Mutating a nanobody against tail completion protein gp17

The surface this nanobody covers on tail completion protein gp17, from Pigmentiphaga litoralis, is mostly helical, a patch of nonpolar side chains with charged residues alongside. All structures and effects described here are computational predictions, judged at the interface, and none is measured.

Target sequence: MTIEKDILTTLTAGLGAFVGDRVFVDGAPAGTQTPYVVFTQVGGATFGFLESKAPDKKNGRFQVNAWADTRLAVAPIGRLIEDVLVESPALRATVLTGVSSANNDGVDLHGTQQDFSIWFAS

Starting nanobody: QVQLVESGGGLVQPGGSLRLSCVDSRSSSDPSITNWYRQAPGKERELVAALSHGGLTNYADSVKGRFTISRDNAKNTVYLQMRDLKPEDTAVYYCNLILFSSSGGSPWGQGTQVTVSS

The two are predicted to dock like this:
């Protein structure tokens, strides 16, 4: 089980009533119906030295975006993402940034962006 | 333990109204989603309406504009107000709670029967 699958499962379970199965790693397919959620690893994961053992856990910085047709539609989804990830017993994500607005270049979509720290087994 | 009790179903004529109630016996304000599902005979349960603790709502396309989900926090009750009822709305209606701090929803209850018949 990869950390991406765990995040996908957690977000889908928590957000499914609002976004269906439209939760994506790294990017959504062209033409994806709004609202939808995308997450990607943007940093983190400090390796230990190889001479003794691999680290038992890694840290990843994950950026999570929600996209919708209006600011009023997307803002509450962004807040729900935080609650889903922070409250998850499997992830216990730590918030690294506040929820902020995001824009999608060349498309009239409104987005949220928030970064999380998540520890996972290597 | 989460205990949800559905009520408010009955027999109505097409075009009629009913208000379903979902009573949540817990007193926690933990982040959650309350969902209403329905299941017609021989069909899978389908999501009808959802309400997050922060007030976000969503509805199945088949009920948009006719059904309204709401919450009365003082009574720990979530309502499904159904208007302009149609024969295809006939089903057993269930409420279900998803707590983000646990890995599952509430157990399914017995539901409340809604029958729309002329």
């Amino acid at each position: 089980m990869t950390i991406e699958k765990d995040i996908l499962t957690t977000l889908t379970a928590g957000l499914g009533a609002f976004v269906g199965d439209r939760v994506f790693v790294d990017g959504a397919p062209a033409g994806t119906q709004t609202p939808y959620v995308v997450f990607t690893q943007v940093g983190g994961a400090t390796f230990g030295f190889l001479e003794s053992k691999a680290p038992d856990k890694k840290n990843g910085r994950f950026q999570v975006n929600a996209w919708a047709d209006t600011r009023l539609a997307v803002a509450p989804i962004g807040r729900l993402i935080e609650d889903v990830l922070v409250e998850s017993p499997a992830l216990r994500a730590t918030v690294l940034t506040g929820v902020s607005s995001a824009n999608n270049d060349g498309v009239d979509l409104h987005g949220t962006q928030q970064d999380f720290s998540i520890w996972f087994a290597s | 333990q989460v205990q949800l009790v559905e009520s408010g179903g009955g027999l109505v004529q097409p075009g009629g109204s009913l208000r379903l109630s979902c009573v949540d016996s817990r007193s926690s304000s933990d982040p959650s989603i309350t969902n209403w599902y329905r299941q017609a005979p021989g069909k899978e349960r389908e999501l009808v309406a959802a309400l997050s603790h922060g007030g976000l709502t969503n509805y199945a396309d088949s009920v948009k504009g006719r059904f309204t989900i709401s919450r009365d926090n003082a009574k720990n009750t979530v309502y499904l107000q159904m208007r302009d009822l149609k024969p295809e709305d006939t089903a057993v209606y269930y409420c279900n709670l998803i707590l983000f701090s646990s890995s599952g929803g509430s157990p399914w209850g017995q539901g409340t029967q809604v029958t729309v018949s002329s």

Numbering runs sequentially along each chain, without an antibody numbering scheme. At the start, the binder's Ile33 (CDR1) and Ala50, Ser52, Leu56 and Asn58 (CDR2) surround target Phe18. Asn58 also hydrogen-bonds to the backbone of target Ala17, which framework Leu47 touches. Binder Phe100 (CDR3) lies across target Leu80, Asp83, Val84 and Glu87, and binder Pro31 (CDR1) meets Asp83 and Glu87. Every mutation is in the binder, and each candidate is built on and compared with the baseline, the best design so far.

As a result of S103P, predicted affinity is neither appreciably gained nor lost. Ser103 in CDR3 has no lasting contact with the target, whereas the proline rests against target Pro89. This small nonpolar contact at the rim seems to add little, and the starting design remains the baseline.

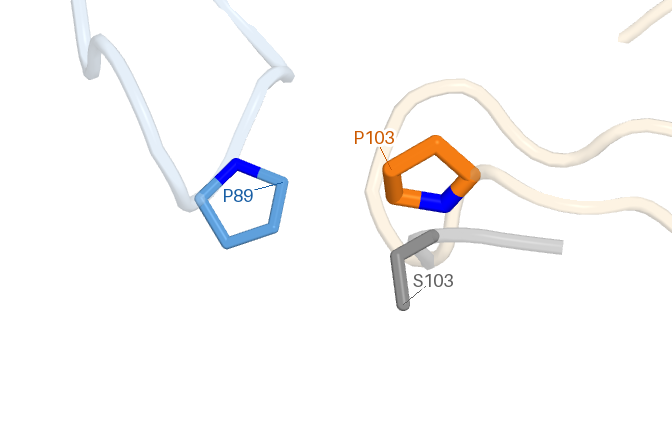
S103P beside target Pro89, with the old side chain gray, the new one orange and target residues blue. Here and below, any dashes link polar atoms that lie close in one sampled model; some don't hold up in repeat predictions, and the text doesn't count them.

L56W greatly weakens predicted binding. Leu56 in CDR2 sits against target Phe18 and Pro76, and with tryptophan there the binder can no longer be placed reliably. The rigid indole is probably too large for the space the leucine fills.

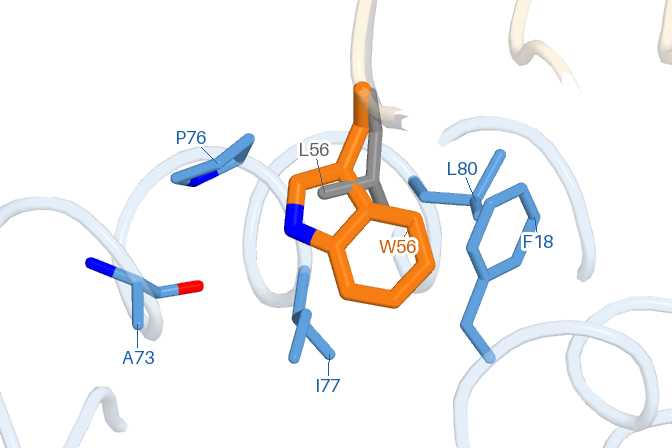
L56W overlaid on the baseline pose, near target Phe18, Pro76 and Leu80.

With P31F+L56F, modelled binding is sharply diminished. The pair replaces the proline that meets target Asp83 and Glu87 and the leucine on Phe18 and Pro76, and no dependable complex emerges. Either ring could crowd the interface, and losing proline may loosen CDR1, but the effects cannot be separated.

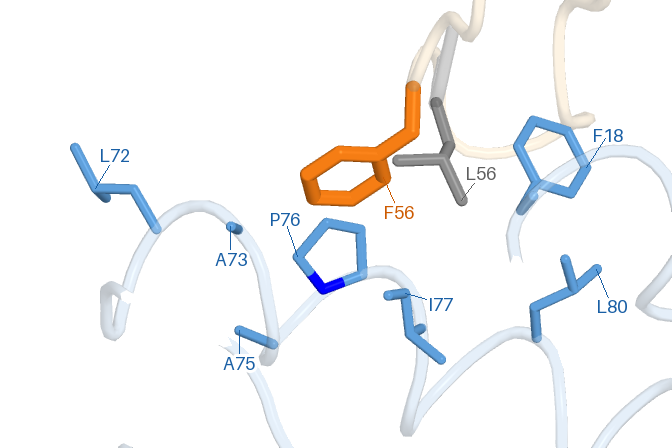
L56F overlaid on the baseline pose, near target Phe18, Pro76 and Ile77.

As a result of S101E, much of the predicted affinity is lost. Ser101 in CDR3 only grazes target Glu87 and Pro89, yet replacing it leaves the binding mode uncertain. Repulsion from Glu87 is conceivable, though the added length alone might be responsible.

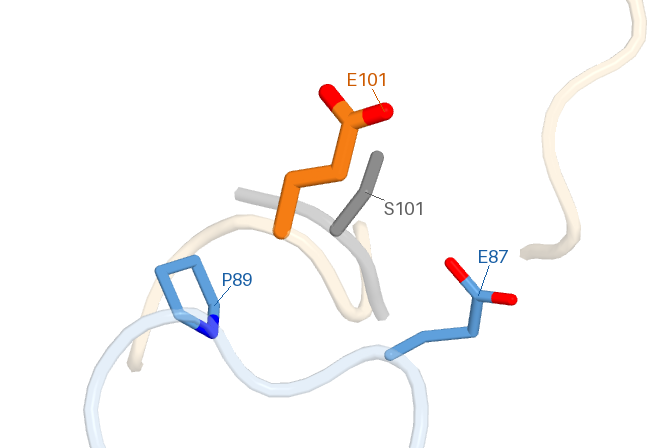
S101E with target Glu87 and Pro89.

A50V weakens computed binding severely. The methyl group of Ala50 in CDR2 touches target Phe18, while the valine candidate finds no clear position on the target. Valine is also nonpolar, so the likely trouble is its branching in a tight space.

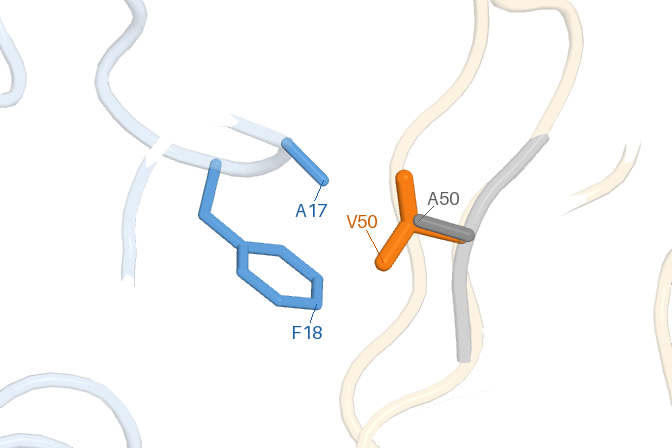
A50V overlaid on the baseline pose, with target Ala17 and Phe18.

The S101F mutant is expected to bind far less well. Serine's light touch on target Glu87 and Pro89 gives way to an unresolved interface. Since a neutral ring fares as poorly as glutamate, size or loop shape is a better shared explanation than charge.

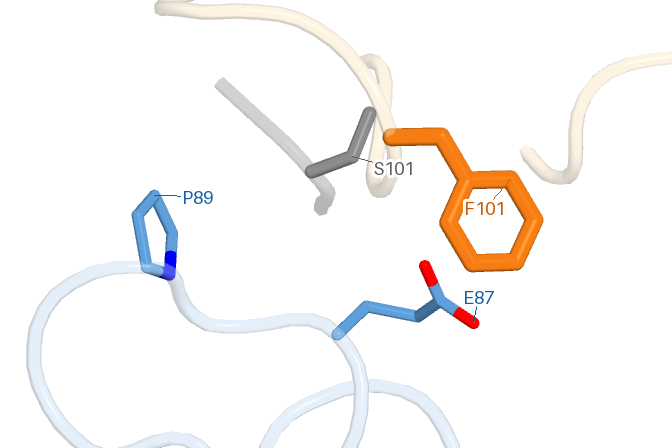
S101F overlaid on the baseline pose, with target Glu87 and Pro89.

With L56Y+S101T, predicted affinity falls steeply. The mutations disturb both the leucine against target Phe18 and Pro76 and the serine near Glu87, and the placement becomes unreliable. Tyrosine may be too bulky, as tryptophan appears to be, but threonine's extra methyl could also contribute.

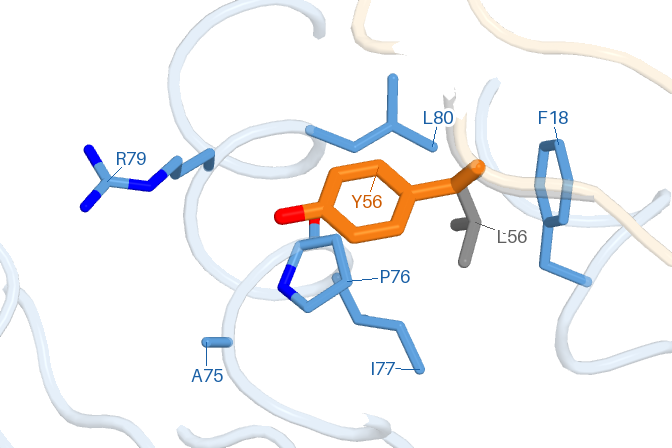
L56Y overlaid on the baseline pose, near target Phe18, Pro76 and Leu80.

F100L+S101P markedly weakens modelled binding. Phe100 spans target Leu80, Asp83, Val84 and Glu87, with Ser101 at the edge, and the candidate has no well-defined pose. Leucine offers less flat surface and proline restricts the backbone, so either might unseat CDR3.

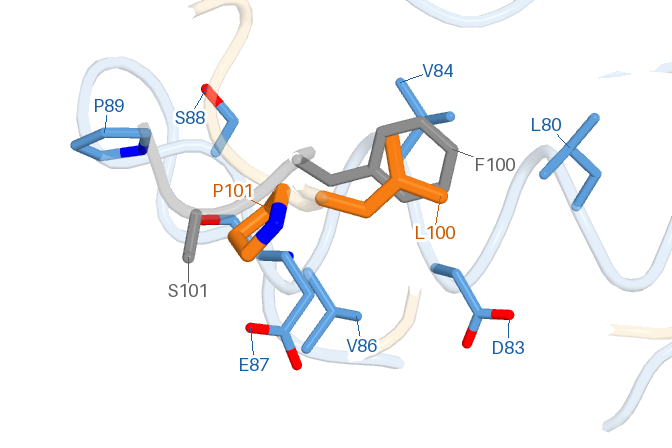
F100L+S101P overlaid on the baseline pose, near target Leu80, Asp83, Val84, Glu87 and Pro89.

In the S52H mutant, predicted binding is much diminished. Ser52 in CDR2 lies against target Phe18, and with histidine the fit becomes doubtful. An imidazole can stack on an aromatic ring, but here it probably lacks room.

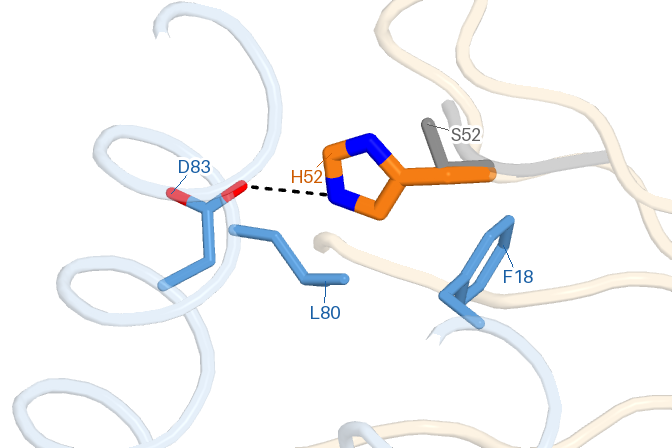
S52H with target Phe18, Leu80 and Asp83.

As a result of L51V+F100R, computed affinity drops a long way. Leu51 in CDR2 only brushes target Phe18, whereas Phe100 covers a broad stretch of helix, and no trustworthy complex remains. Arginine could in principle pair with target Asp83 or Glu87, but its charge seems ill suited to Leu80 and Val84. The valine's share is unknown.

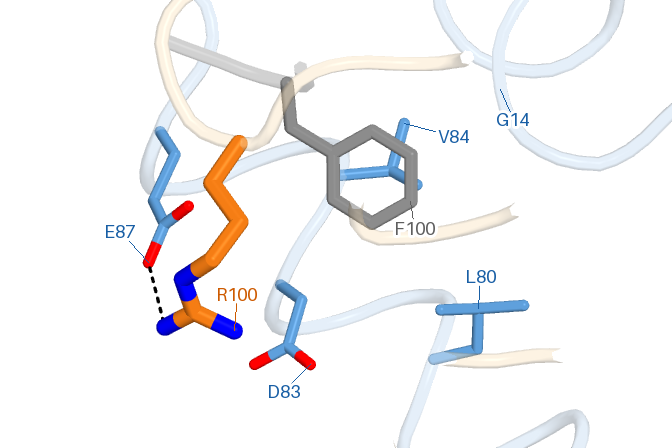
F100R with target Leu80, Asp83, Val84 and Glu87.

N58I is predicted to weaken binding greatly. Asn58 touches target Phe18 and hydrogen-bonds to the Ala17 backbone, while the isoleucine candidate cannot be positioned with confidence. Isoleucine has no polar side-chain group, which suggests that this bond matters more than extra hydrophobic surface.

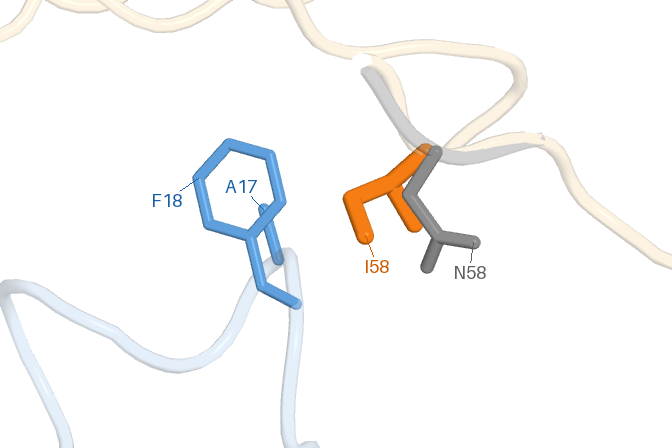
N58I overlaid on the baseline pose, with target Ala17 and Phe18.

The I33E mutant shows heavily diminished binding in the model. Ile33 presses on target Phe18, and glutamate leaves the pose unsettled. Burying a carboxylate against a nonpolar ring strips it of water without offering a partner, a plausible cause.

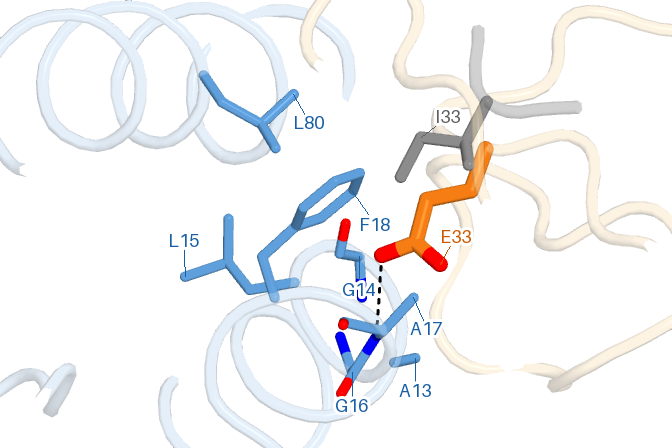
I33E near target Gly14, Ala17, Phe18 and Leu80.

With I33M+H53R, a large part of the predicted affinity is lost. Ile33 contacts target Phe18, His53 in CDR2 has no consistent partner, and the double mutant docks ambiguously. Methionine stays nonpolar but is longer and unbranched. Whether that or the arginine is responsible is unclear.

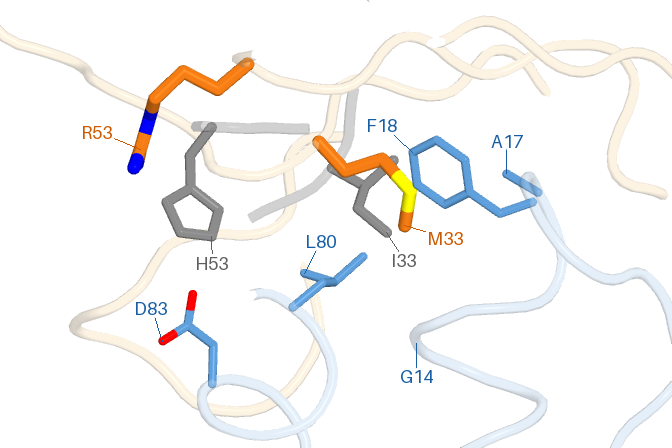
I33M+H53R near target Phe18, Leu80 and Asp83.

S52T weakens expected binding drastically. Threonine keeps the hydroxyl of the serine beside target Phe18 and adds only a methyl, yet no reliable arrangement results. Together with histidine, this points to very little spare room.

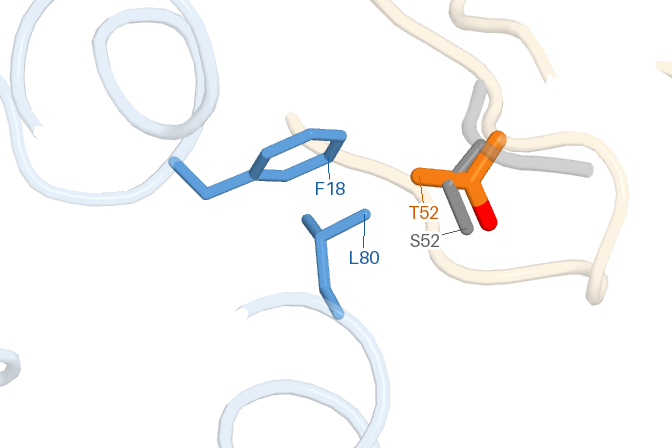
S52T overlaid on the baseline pose, with target Phe18 and Leu80.

For L51Y+L56F, predicted binding is far poorer. Leu51 skims target Phe18 and Leu56 rests on Phe18 and Pro76, but with both replaced the complex is ill defined. Every candidate with an aromatic residue at 56 has fared badly, although only tryptophan was tried alone.

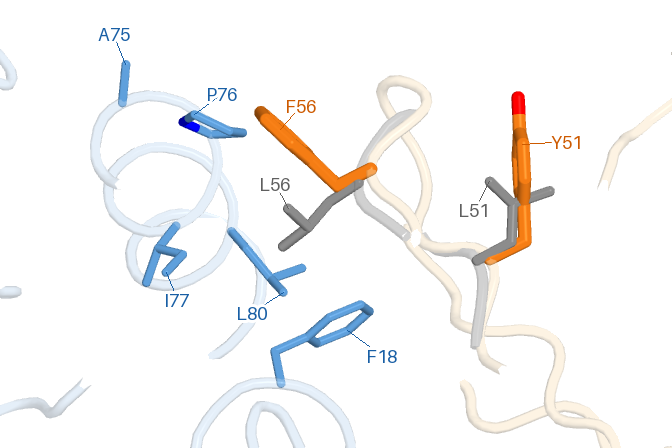
L51Y+L56F overlaid on the baseline pose, near target Phe18, Pro76 and Leu80.

As a result of G54R, a great deal of predicted affinity is gained. Gly54 in CDR2 makes no persistent contact, whereas arginine forms a salt bridge with target Asp83 and lies along target Arg79. The bridge apparently outweighs the nearness of the two positive charges. Elsewhere, binder Ile33 now reaches target Leu80 and Phe100 reaches target Gly14, suggesting a closer fit overall. This candidate becomes the baseline.

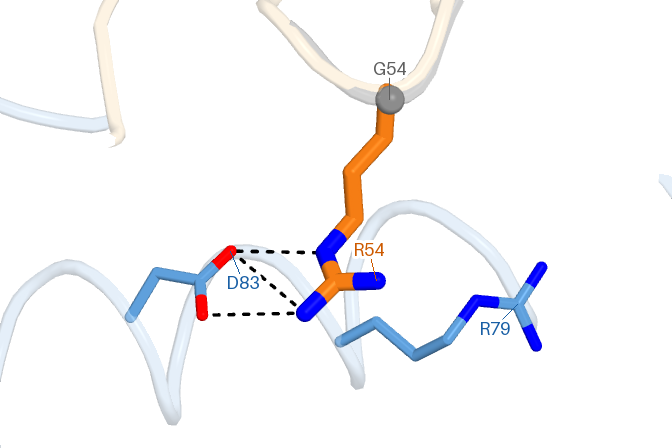
G54R with target Arg79 and Asp83.

S52R severely weakens modelled binding. In the new baseline Ser52 touches both target Phe18 and Leu80, and arginine there leaves no convincing pose. As with histidine and threonine, a larger side chain seems not to fit. The baseline keeps G54R alone.

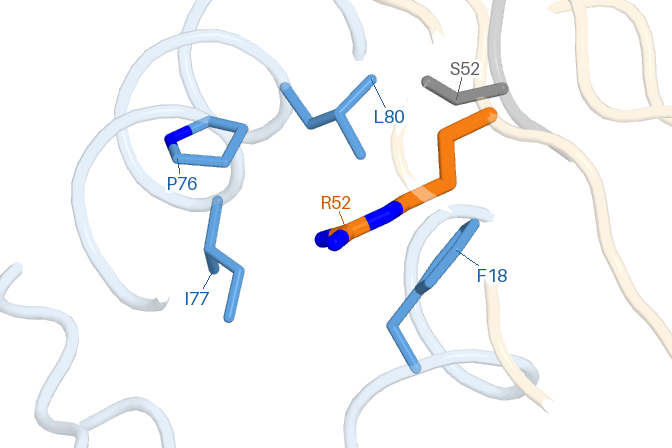
S52R overlaid on the baseline pose, near target Phe18, Pro76 and Leu80.

In the I98V+G105P mutant, predicted binding is enhanced. Both positions are in CDR3. Val98 only grazes target Ala13, as isoleucine did, and neither glycine nor proline at 105 holds a contact, while binder Ile33 loses its touch on target Leu80. The contacts do not explain the gain. Proline might stiffen the loop, but neither mutation is isolated. Both join the baseline.

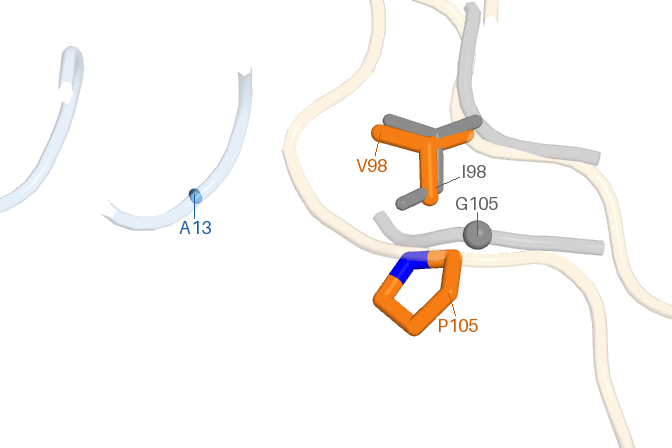
I98V+G105P with target Ala13.

With I33V, further predicted affinity is gained. Valine contacts target Phe18 just as isoleucine does, so the contacts reveal no cause. Given the glutamate and methionine candidates, a compact, branched, nonpolar residue may simply fit best. The mutation is carried forward.

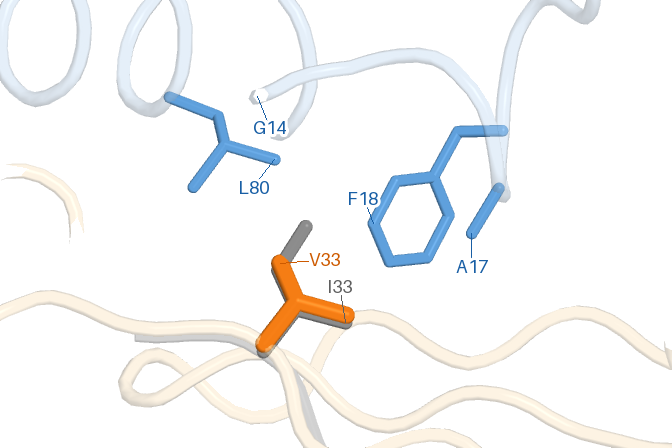
I33V with target Gly14, Ala17, Phe18 and Leu80.

The best design overall carries I33V+G54R+I98V+G105P. It is predicted to bind far better than the start, with a confidently modelled interface. In it, binder His53 also touches and hydrogen-bonds to target Asp83, and binder Pro31 retains its contact with Glu87 but not Asp83.

Final nanobody: QVQLVESGGGLVQPGGSLRLSCVDSRSSSDPSVTNWYRQAPGKERELVAALSHRGLTNYADSVKGRFTISRDNAKNTVYLQMRDLKPEDTAVYYCNLVLFSSSGPSPWGQGTQVTVSS

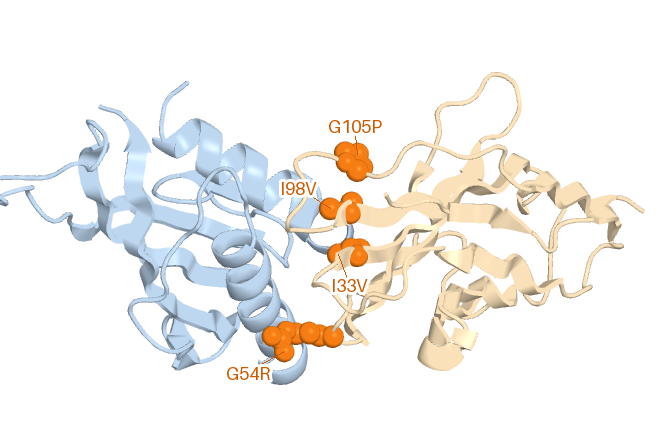
The whole final complex, with the target pale blue, the binder pale orange and side chains that differ from the start as orange spheres.

The predictions favor a binder that encloses target Phe18 with closely fitted side chains: valine at 33, alanine at 50, serine at 52 and leucine at 56. They favor asparagine at 58 for its hydrogen bond to the target's Ala17 backbone, with Leu47 alongside. Phenylalanine at 100 covers target Gly14, Leu80, Asp83, Val84 and Glu87 and appears worth keeping, although it was only replaced in double mutants. Positive charge is favored at 54, where arginine can reach target Asp83 next to the binder's His53. In CDR3, serine is preferred at 101, and Val98 and Pro105 are favored as a pair. The predictions argue against added bulk at 50, 52 or 101, aromatic rings at 56, negative charge at 33 and giving up the hydrogen bond at 58.